# Substitutions in a minibinder against a Micrococcales cupin protein

The target is an (S)-ureidoglycine aminohydrolase cupin domain-containing protein from Micrococcales.

Target sequence: MSYRLWAREDLRTGIWEVTPGEFKSTRPGYDEICQILSGSGTITEPDGSSFEIGPGTLFVTPAGWEGHWTIRETVRKMWVVKNVPADAEQ

Starting binder sequence: SVEEENVSEEDDEEIEKGLNLLEKWMDLTIEIIENPKDASDEMEQEIMDKPDQVVEMHNKFRNKMSKKNKKLFKKIQKKITKKIRKALEKQ

Modelled complex:
């Protein structure tokens, strides 16, 4: 479940919630700042490194980021997304 | 061991400034979410400009925080989380 709280131009912020499970996420053409409000899980990045997420965790997923999410307790997150200019692409 | 600090004093000060910027930006974001009709053009422009700085700081320094800055970051995270939860309860 995801919904938007505020948006202007190329910036938007909102709330996201997901129940336990596993999935892959990507960041095509945008940066995202993630503030975890509740829940628990683990994010694993392609280089094999991982980190825990839980209440209070703040992290950044820049454009082009990939991550595998393992959600153990329903995660609620505030997100801030800003588009990266598409004309800078190769 | 003399390796108690892997962070230069200059990097540490830059990170601390970045953490304070993050807190100010998040406080402003929460304020706008709570009262969107009261947001000025200047407030909205500041929110739009600061995410790039936050992203750059986080990517550059996420593994270089001193004990002091890790504690500061954790304090900011707790404060911001409580404020966001409170703002959302008003909906």
């Amino acid at each position: 479940m995801s919904y938007r709280l505020w948006a202007r131009e190329d910036l938007r912020t909102g709330i996201w919630e997901v129940t336990p499970g596993e999935f892959k996420s990507t960041r095509p053409g945008y940066d995202e700042i993630c503030q975890i409000l509740s829940g628990s899980g683990t994010i694993t990045e392609p280089d094999g490194s991982s980190f825990e997420i839980g209440p209070g965790t703040l992290f950044v997923t820049p454009a082009g980021w990939e991550g595998h999410w393992t959600i153990r307790e329903t995660v609620r997150k505030m997100w801030v997304v800003k588009n990266v200019p598409a004309d800078a692409e190769q | 061991s003399v390796e108690e600090e892997n962070v230069s004093e200059e990097d540490d000060e830059e990170i601390e400034k970045g953490l304070n910027l993050l807190e100010k930006w998040m406080d402003l974001t929460i304020e706008i979410i709570e009262n969107p009709k009261d947001a000025s053009d200047e407030m909205e422009q500041e929110i739009m400009d600061k995410p790039d700085q936050v992203v750059e700081m986080h990517n550059k320094f996420r593994n270089k925080m001193s004990k002091k800055n890790k504690k500061l970051f954790k304090k900011i995270q707790k404060k911001i989380t409580k404020k966001i939860r409170k703002a959302l309860e008003k909906q």

All structures and binding outcomes here are computed, not measured.

## F73Y and T81S

Do F73Y and T81S make this a weaker binder? No, predicted binding is about equivalent, so the starting design remains the template, the best design so far, on which each trial builds.

In binder helix 3, Y73 trades packing against target L58 for a hydrogen bond to its backbone. S81 loses threonine's hydrogen bond to target Q35 and most of its contact with L37. A gain and a loss may cancel.

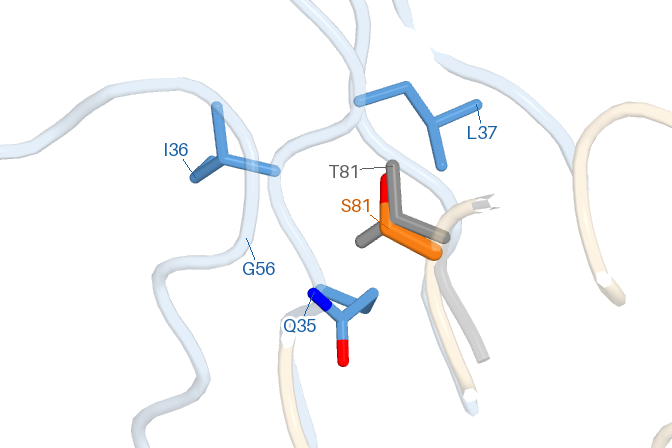
Binder T81S, with the old side chain gray, the new one orange, and target Q35, I36, L37 and G56 blue. Throughout, dashed lines are the polar contacts of just the one model drawn; the description keeps to bonds found in a majority of the models.

## H58K and Q77M

If you try H58K with Q77M, what would you anticipate? A decline in predicted binding.

In the template, H58 in helix 2 rests against target F59 and V60, while Q77 in helix 3 hydrogen-bonds to the backbone of target G56. Methionine's side chain cannot donate that bond, and lysine replaces a ring with a flexible, charged chain. Either could hurt, but the variant has no reliable modelled placement to inspect.

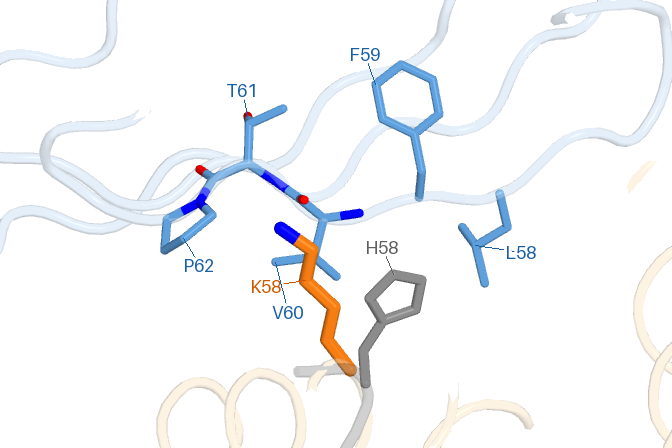
Binder H58K, laid onto the template's pose, near target L58, F59, V60, T61 and P62.

## V54L and L88F

Are V54L and L88F likely to make the binder stickier? No, it is predicted to be less sticky.

Binder V54 in helix 2 contacts target I33, and binder L88 in helix 3 contacts target L5 and I15. Both replacements are hydrophobic but larger, so crowding is plausible, though the variant's position is too uncertain to tell.

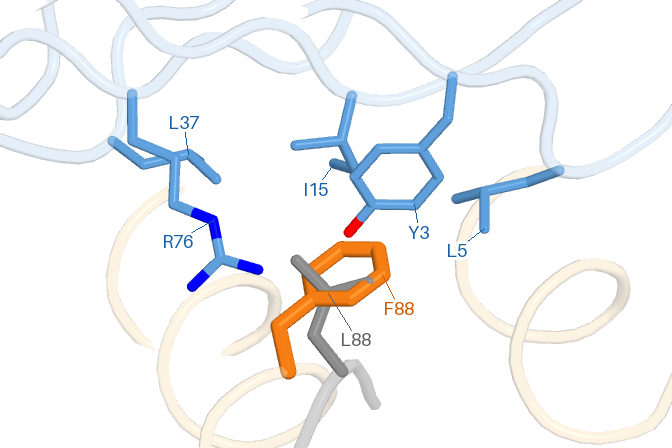
Binder L88F beside target Y3, L5, I15, L37 and R76.

## P51I

How does the P51I variant bind compared with the template? It is predicted to bind more tightly, and becomes the template.

Binder P51 touches target L11, whereas I51 reaches target I33 and K82. Isoleucine probably covers this surface better, and removing proline may steady helix 2. The gain comes despite some lost packing at binder M48, D52 and V54.

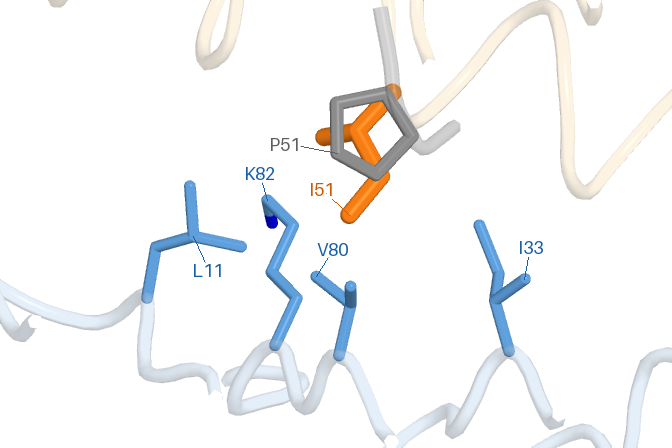
Binder P51I among target L11, I33, V80 and K82.

## M48Q

Might M48Q weaken binding? Yes, the prediction is a weaker binder.

In binder helix 2, Q48 keeps methionine's contact with target L11 and adds a hydrogen bond to target D10. That bond may not repay the cost of drawing a polar amide out of water and against a leucine.

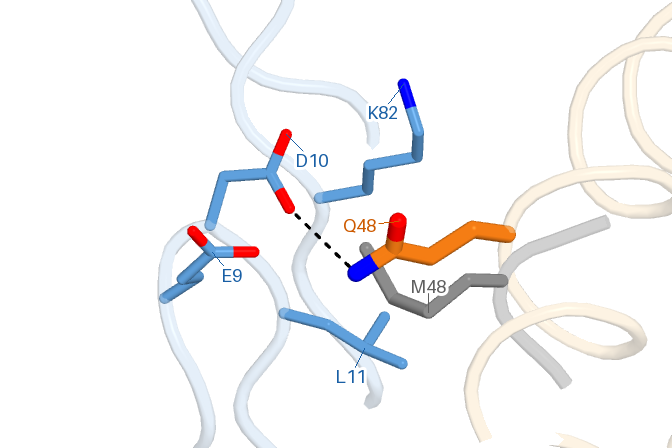
Binder M48Q near target E9, D10, L11 and K82.

## F73L and I80M

What would you expect from F73L with I80M? A decline in computed binding.

Both sit in binder helix 3. L73 fails to hold the ring's contact with target L58, and M80 only grazes target Q35, where isoleucine packs. Either loss could be responsible.

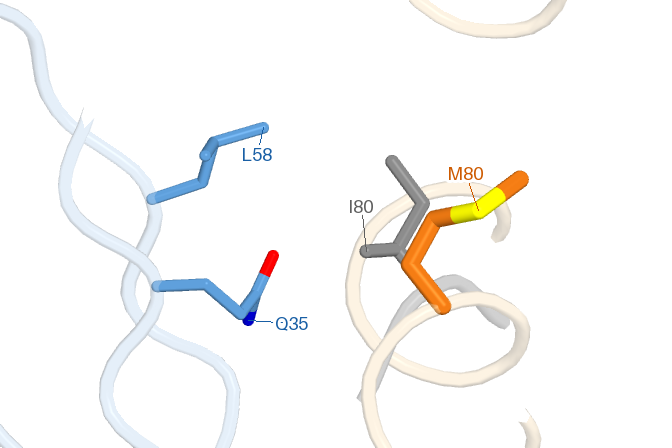
Binder I80M beside target Q35 and L58.

## Q77R and I84L

Are Q77R and I84L likely to increase stickiness? No, predicted binding is essentially unchanged, and the template stays.

In binder helix 3, R77 still lies against target G56 and L58 but lacks glutamine's hydrogen bond, which in this template goes to the L58 backbone. Binder L84 keeps target L37 and M78 while losing Q35. New contacts, including a hydrogen bond from binder E44 to target W6, may compensate.

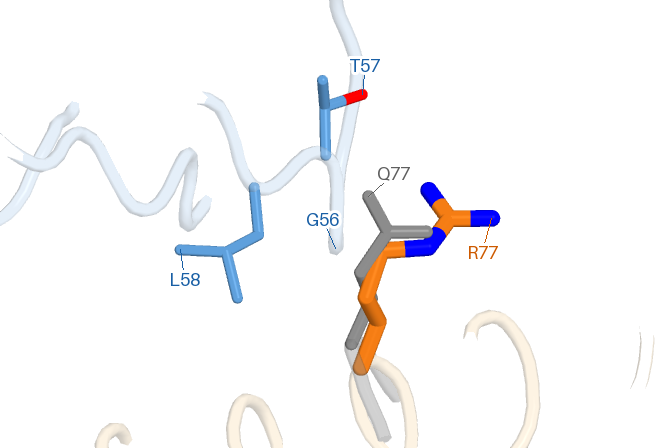
Binder Q77R alongside target G56, T57 and L58.

## P36R

How does P36R compare with the template? It is predicted to bind far more weakly.

Binder P36 lies in a loop and only brushes target W6 and R8, so its contacts do not explain the drop, and the variant cannot be placed reliably. Proline may shape the loop, or arginine may be repelled by target R8.

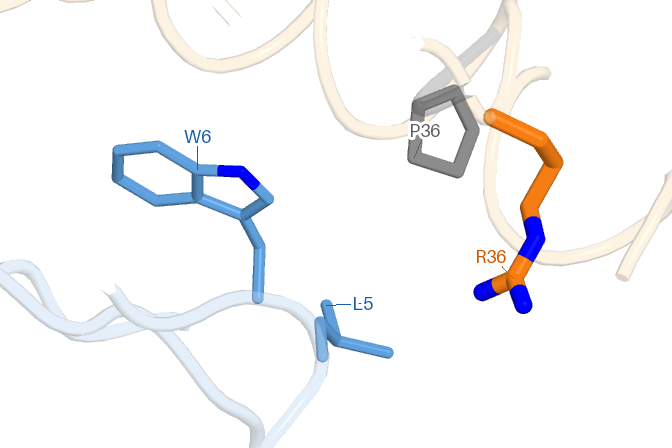
Binder P36R near target L5 and W6.

## V55Y

Does V55Y make a weaker binder? Yes, a far weaker one in the prediction.

Binder V55 in helix 2 fits against target D31 and V60. No dependable arrangement emerges with tyrosine, whose large ring may not fit there.

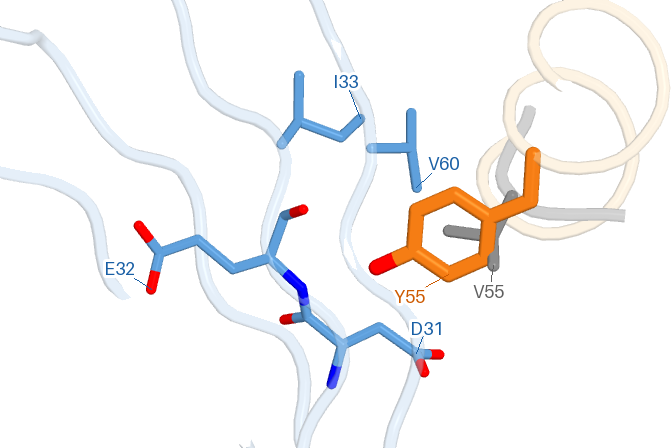
Binder V55Y among target D31, E32, I33 and V60.

## L88R

If you try L88R, what should follow? A large decline in predicted binding.

Binder L88, near the end of helix 3, covers target L5 and I15. The variant's binding geometry is unresolved, but these hydrophobic strand residues would probably make poor neighbours for a charge.

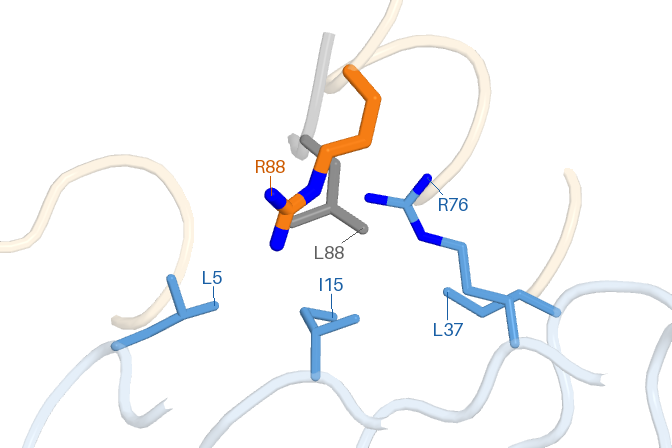
Binder L88R beside target L5, I15, L37 and R76.

## E44D

Is E44D likely to make the binder stickier? No, it is computed to be less sticky.

Binder E44 in helix 2 lies against target W6 and R8 and forms a salt bridge with R8. The shorter aspartate keeps the bridge but loses W6, suggesting that charge alone is insufficient.

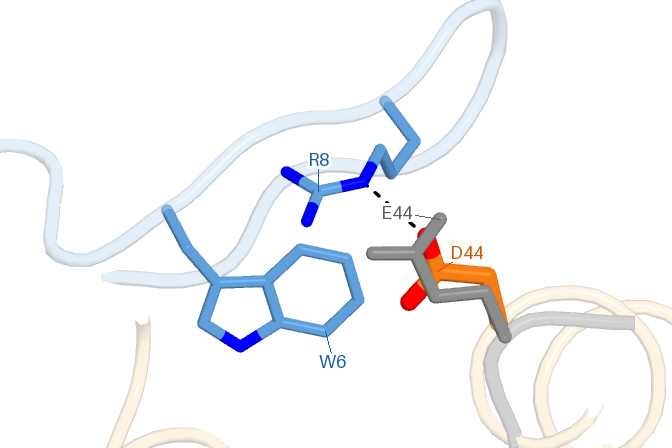
Binder E44D with target W6 and R8.

## E44L

How does the E44L variant bind relative to the template? More weakly, by prediction.

Leucine preserves the packing against target W6 and R8 but cannot form the salt bridge. Together with E44D, this suggests that glutamate offers both reach and a suitable charge.

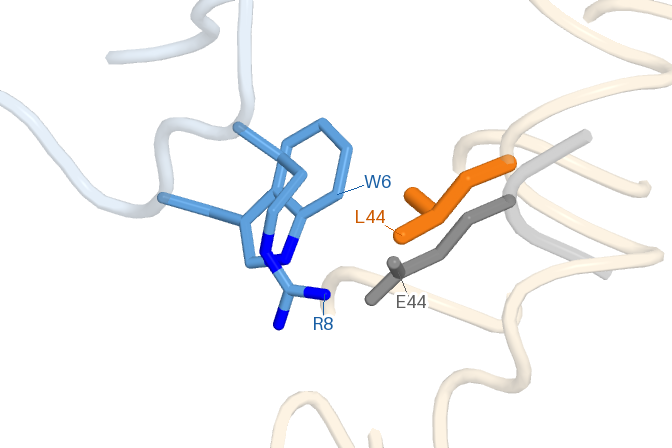
Binder E44L with target W6 and R8.

## E44L and I84A

Might pairing E44L with I84A weaken binding? Yes, modelled binding is weaker than the template's.

Binder L44 again lacks the bridge to target R8. In helix 3, A84 retains target M78 but no longer reaches Q35 or L37. Since E44L is unfavorable alone, alanine's share is unclear.

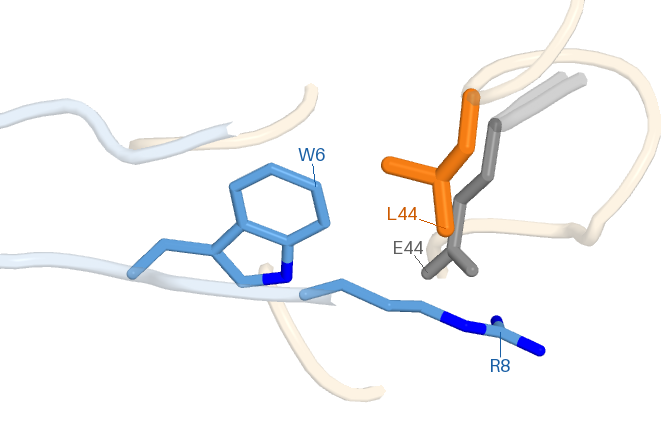
Binder E44L in the paired variant, beside target W6 and R8.

## I33T and V55F

What would you anticipate from I33T with V55F? A steep decline in predicted binding.

Binder I33 in helix 1 contacts target L5, T13 and M78, and threonine would offer them less hydrophobic surface. Binder F55 introduces a ring where valine meets target D31 and V60, echoing V55Y. No trustworthy complex emerges, and the two effects cannot be separated.

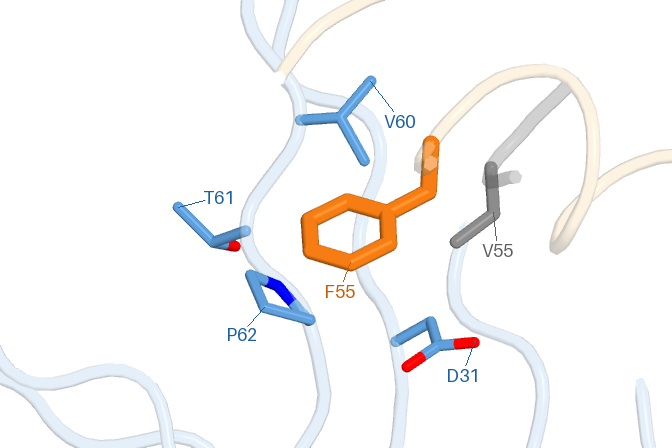
Binder V55F near target D31, V60, T61 and P62.

## D52E

Is D52E likely to improve stickiness? No, it is predicted to reduce it.

Binder D52 in helix 2 forms a salt bridge with target K82, despite sitting near the like-charged target D31. E52 makes no lasting target contact, so the longer chain may carry its charge to a less useful place.

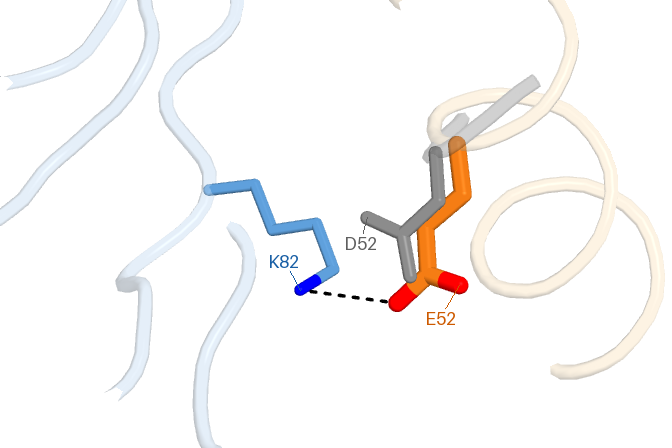
Binder D52E with target K82.

## V55I and R85L

How does the variant with V55I and R85L compare? It is predicted to bind far more tightly, and both substitutions enter the template.

Binder I55 keeps target D31 and V60 and adds I33, suggesting room for modest growth where a ring fares badly. In helix 3, L85 exchanges arginine's hydrogen bond to the target L37 backbone for packing against that residue. Both add hydrophobic contact, and neither can be credited alone.

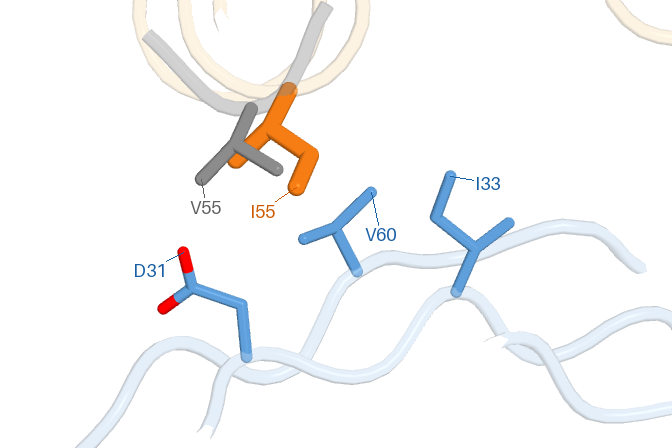
Binder V55I among target D31, I33 and V60.

## I84A

Does I84A alone make a weaker binder? Yes, predicted binding falls.

Binder I84 spans target Q35, L37 and M78, whereas alanine only skims the last two. The isolated substitution suggests that this patch needs a substantial hydrophobic side chain.

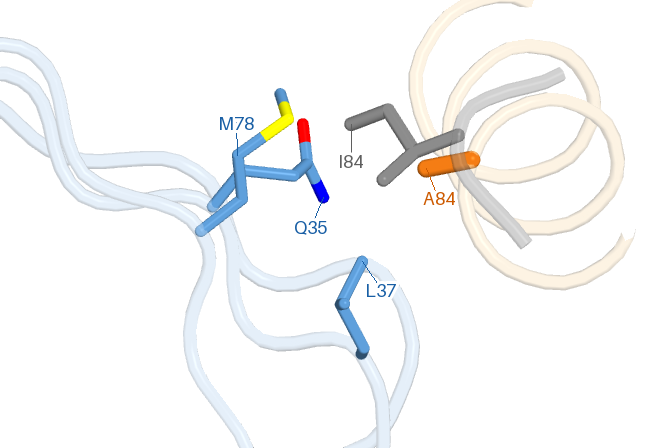
Binder I84A beside target Q35, L37 and M78.

## W25V

If you try W25V, what outcome would you expect? A large predicted improvement, which is carried into the template.

Binder W25 in helix 1 presses against target I33 and V80, while valine hardly reaches I33. Its neighbours take over: binder L22 gains target I33, binder M26 shifts from target M78 to V80, and binder T29 gains target T13. Removing the bulky ring may let the helix settle better, outweighing the loss of binder E44's salt bridge and hydrogen bond.

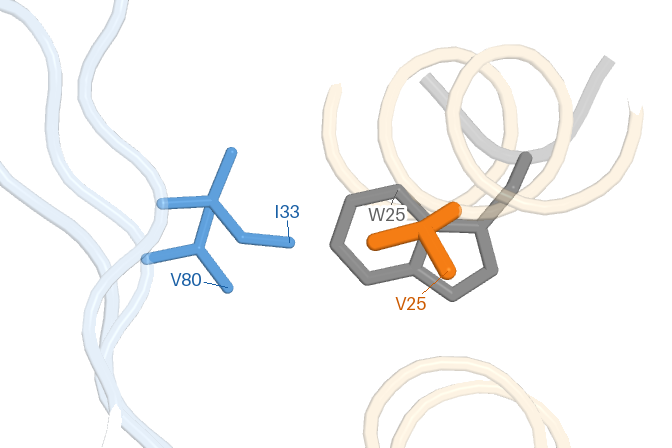
Binder W25V near target I33 and V80.

## D52Q and I84L

Are D52Q and I84L likely to make the binder stickier? No, computed binding is about the same, and neither is kept.

Binder L84 preserves isoleucine's contacts with target Q35, L37 and M78, while binder Q52 gives up the salt bridge to target K82. Losing that bridge therefore may not fully explain D52E. Perhaps an unpaired negative charge near target D31 costs more than a neutral amide, though the changed template and I84L complicate the comparison.

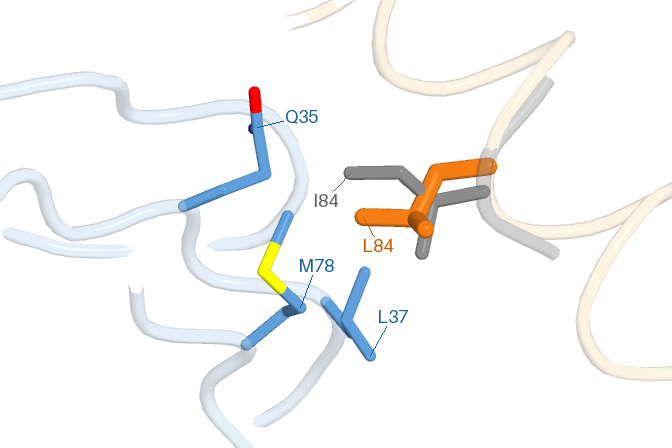
Binder I84L beside target Q35, L37 and M78.

## W25V, P51I, V55I and R85L together

The best design carries these four substitutions and is predicted to bind far better than the start, with a confidently modelled interface.

Final binder sequence: SVEEENVSEEDDEEIEKGLNLLEKVMDLTIEIIENPKDASDEMEQEIMDKIDQVIEMHNKFRNKMSKKNKKLFKKIQKKITKKILKALEKQ

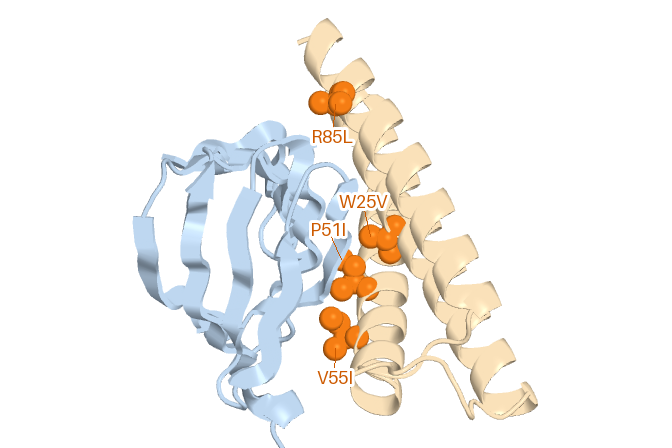
The final complex, with the target pale blue, the binder pale orange, and side chains that differ from the start as orange spheres.

The predictions favor a binder that covers the target's strands with medium-sized hydrophobic side chains. Binder L22, M26 and I51 cover the region around target I33, L58 and V80, and binder I33 meets target L5, T13 and M78. Methionine suits binder position 48, against target L11, and isoleucine suits 55, beside target D31 and P62. In helix 3, isoleucine or leucine at 84 and leucines at 85 and 88 cover target L37, M78 and I15. An aromatic ring at binder 73 appears to suit target L58, though it is only varied alongside other substitutions.

Among polar binder residues, the predictions favor glutamate at 44, against target W6 and R8, and aspartate over glutamate at 52. Binder Q77 and T81 supply hydrogen bonds that seem replaceable, and H58 rests against target V60 and P62.

The predictions disfavor tryptophan at binder position 25, an aromatic ring at 55, proline at 51, glutamine at 48, alanine at 84, and arginine at 88 or in place of the loop's P36.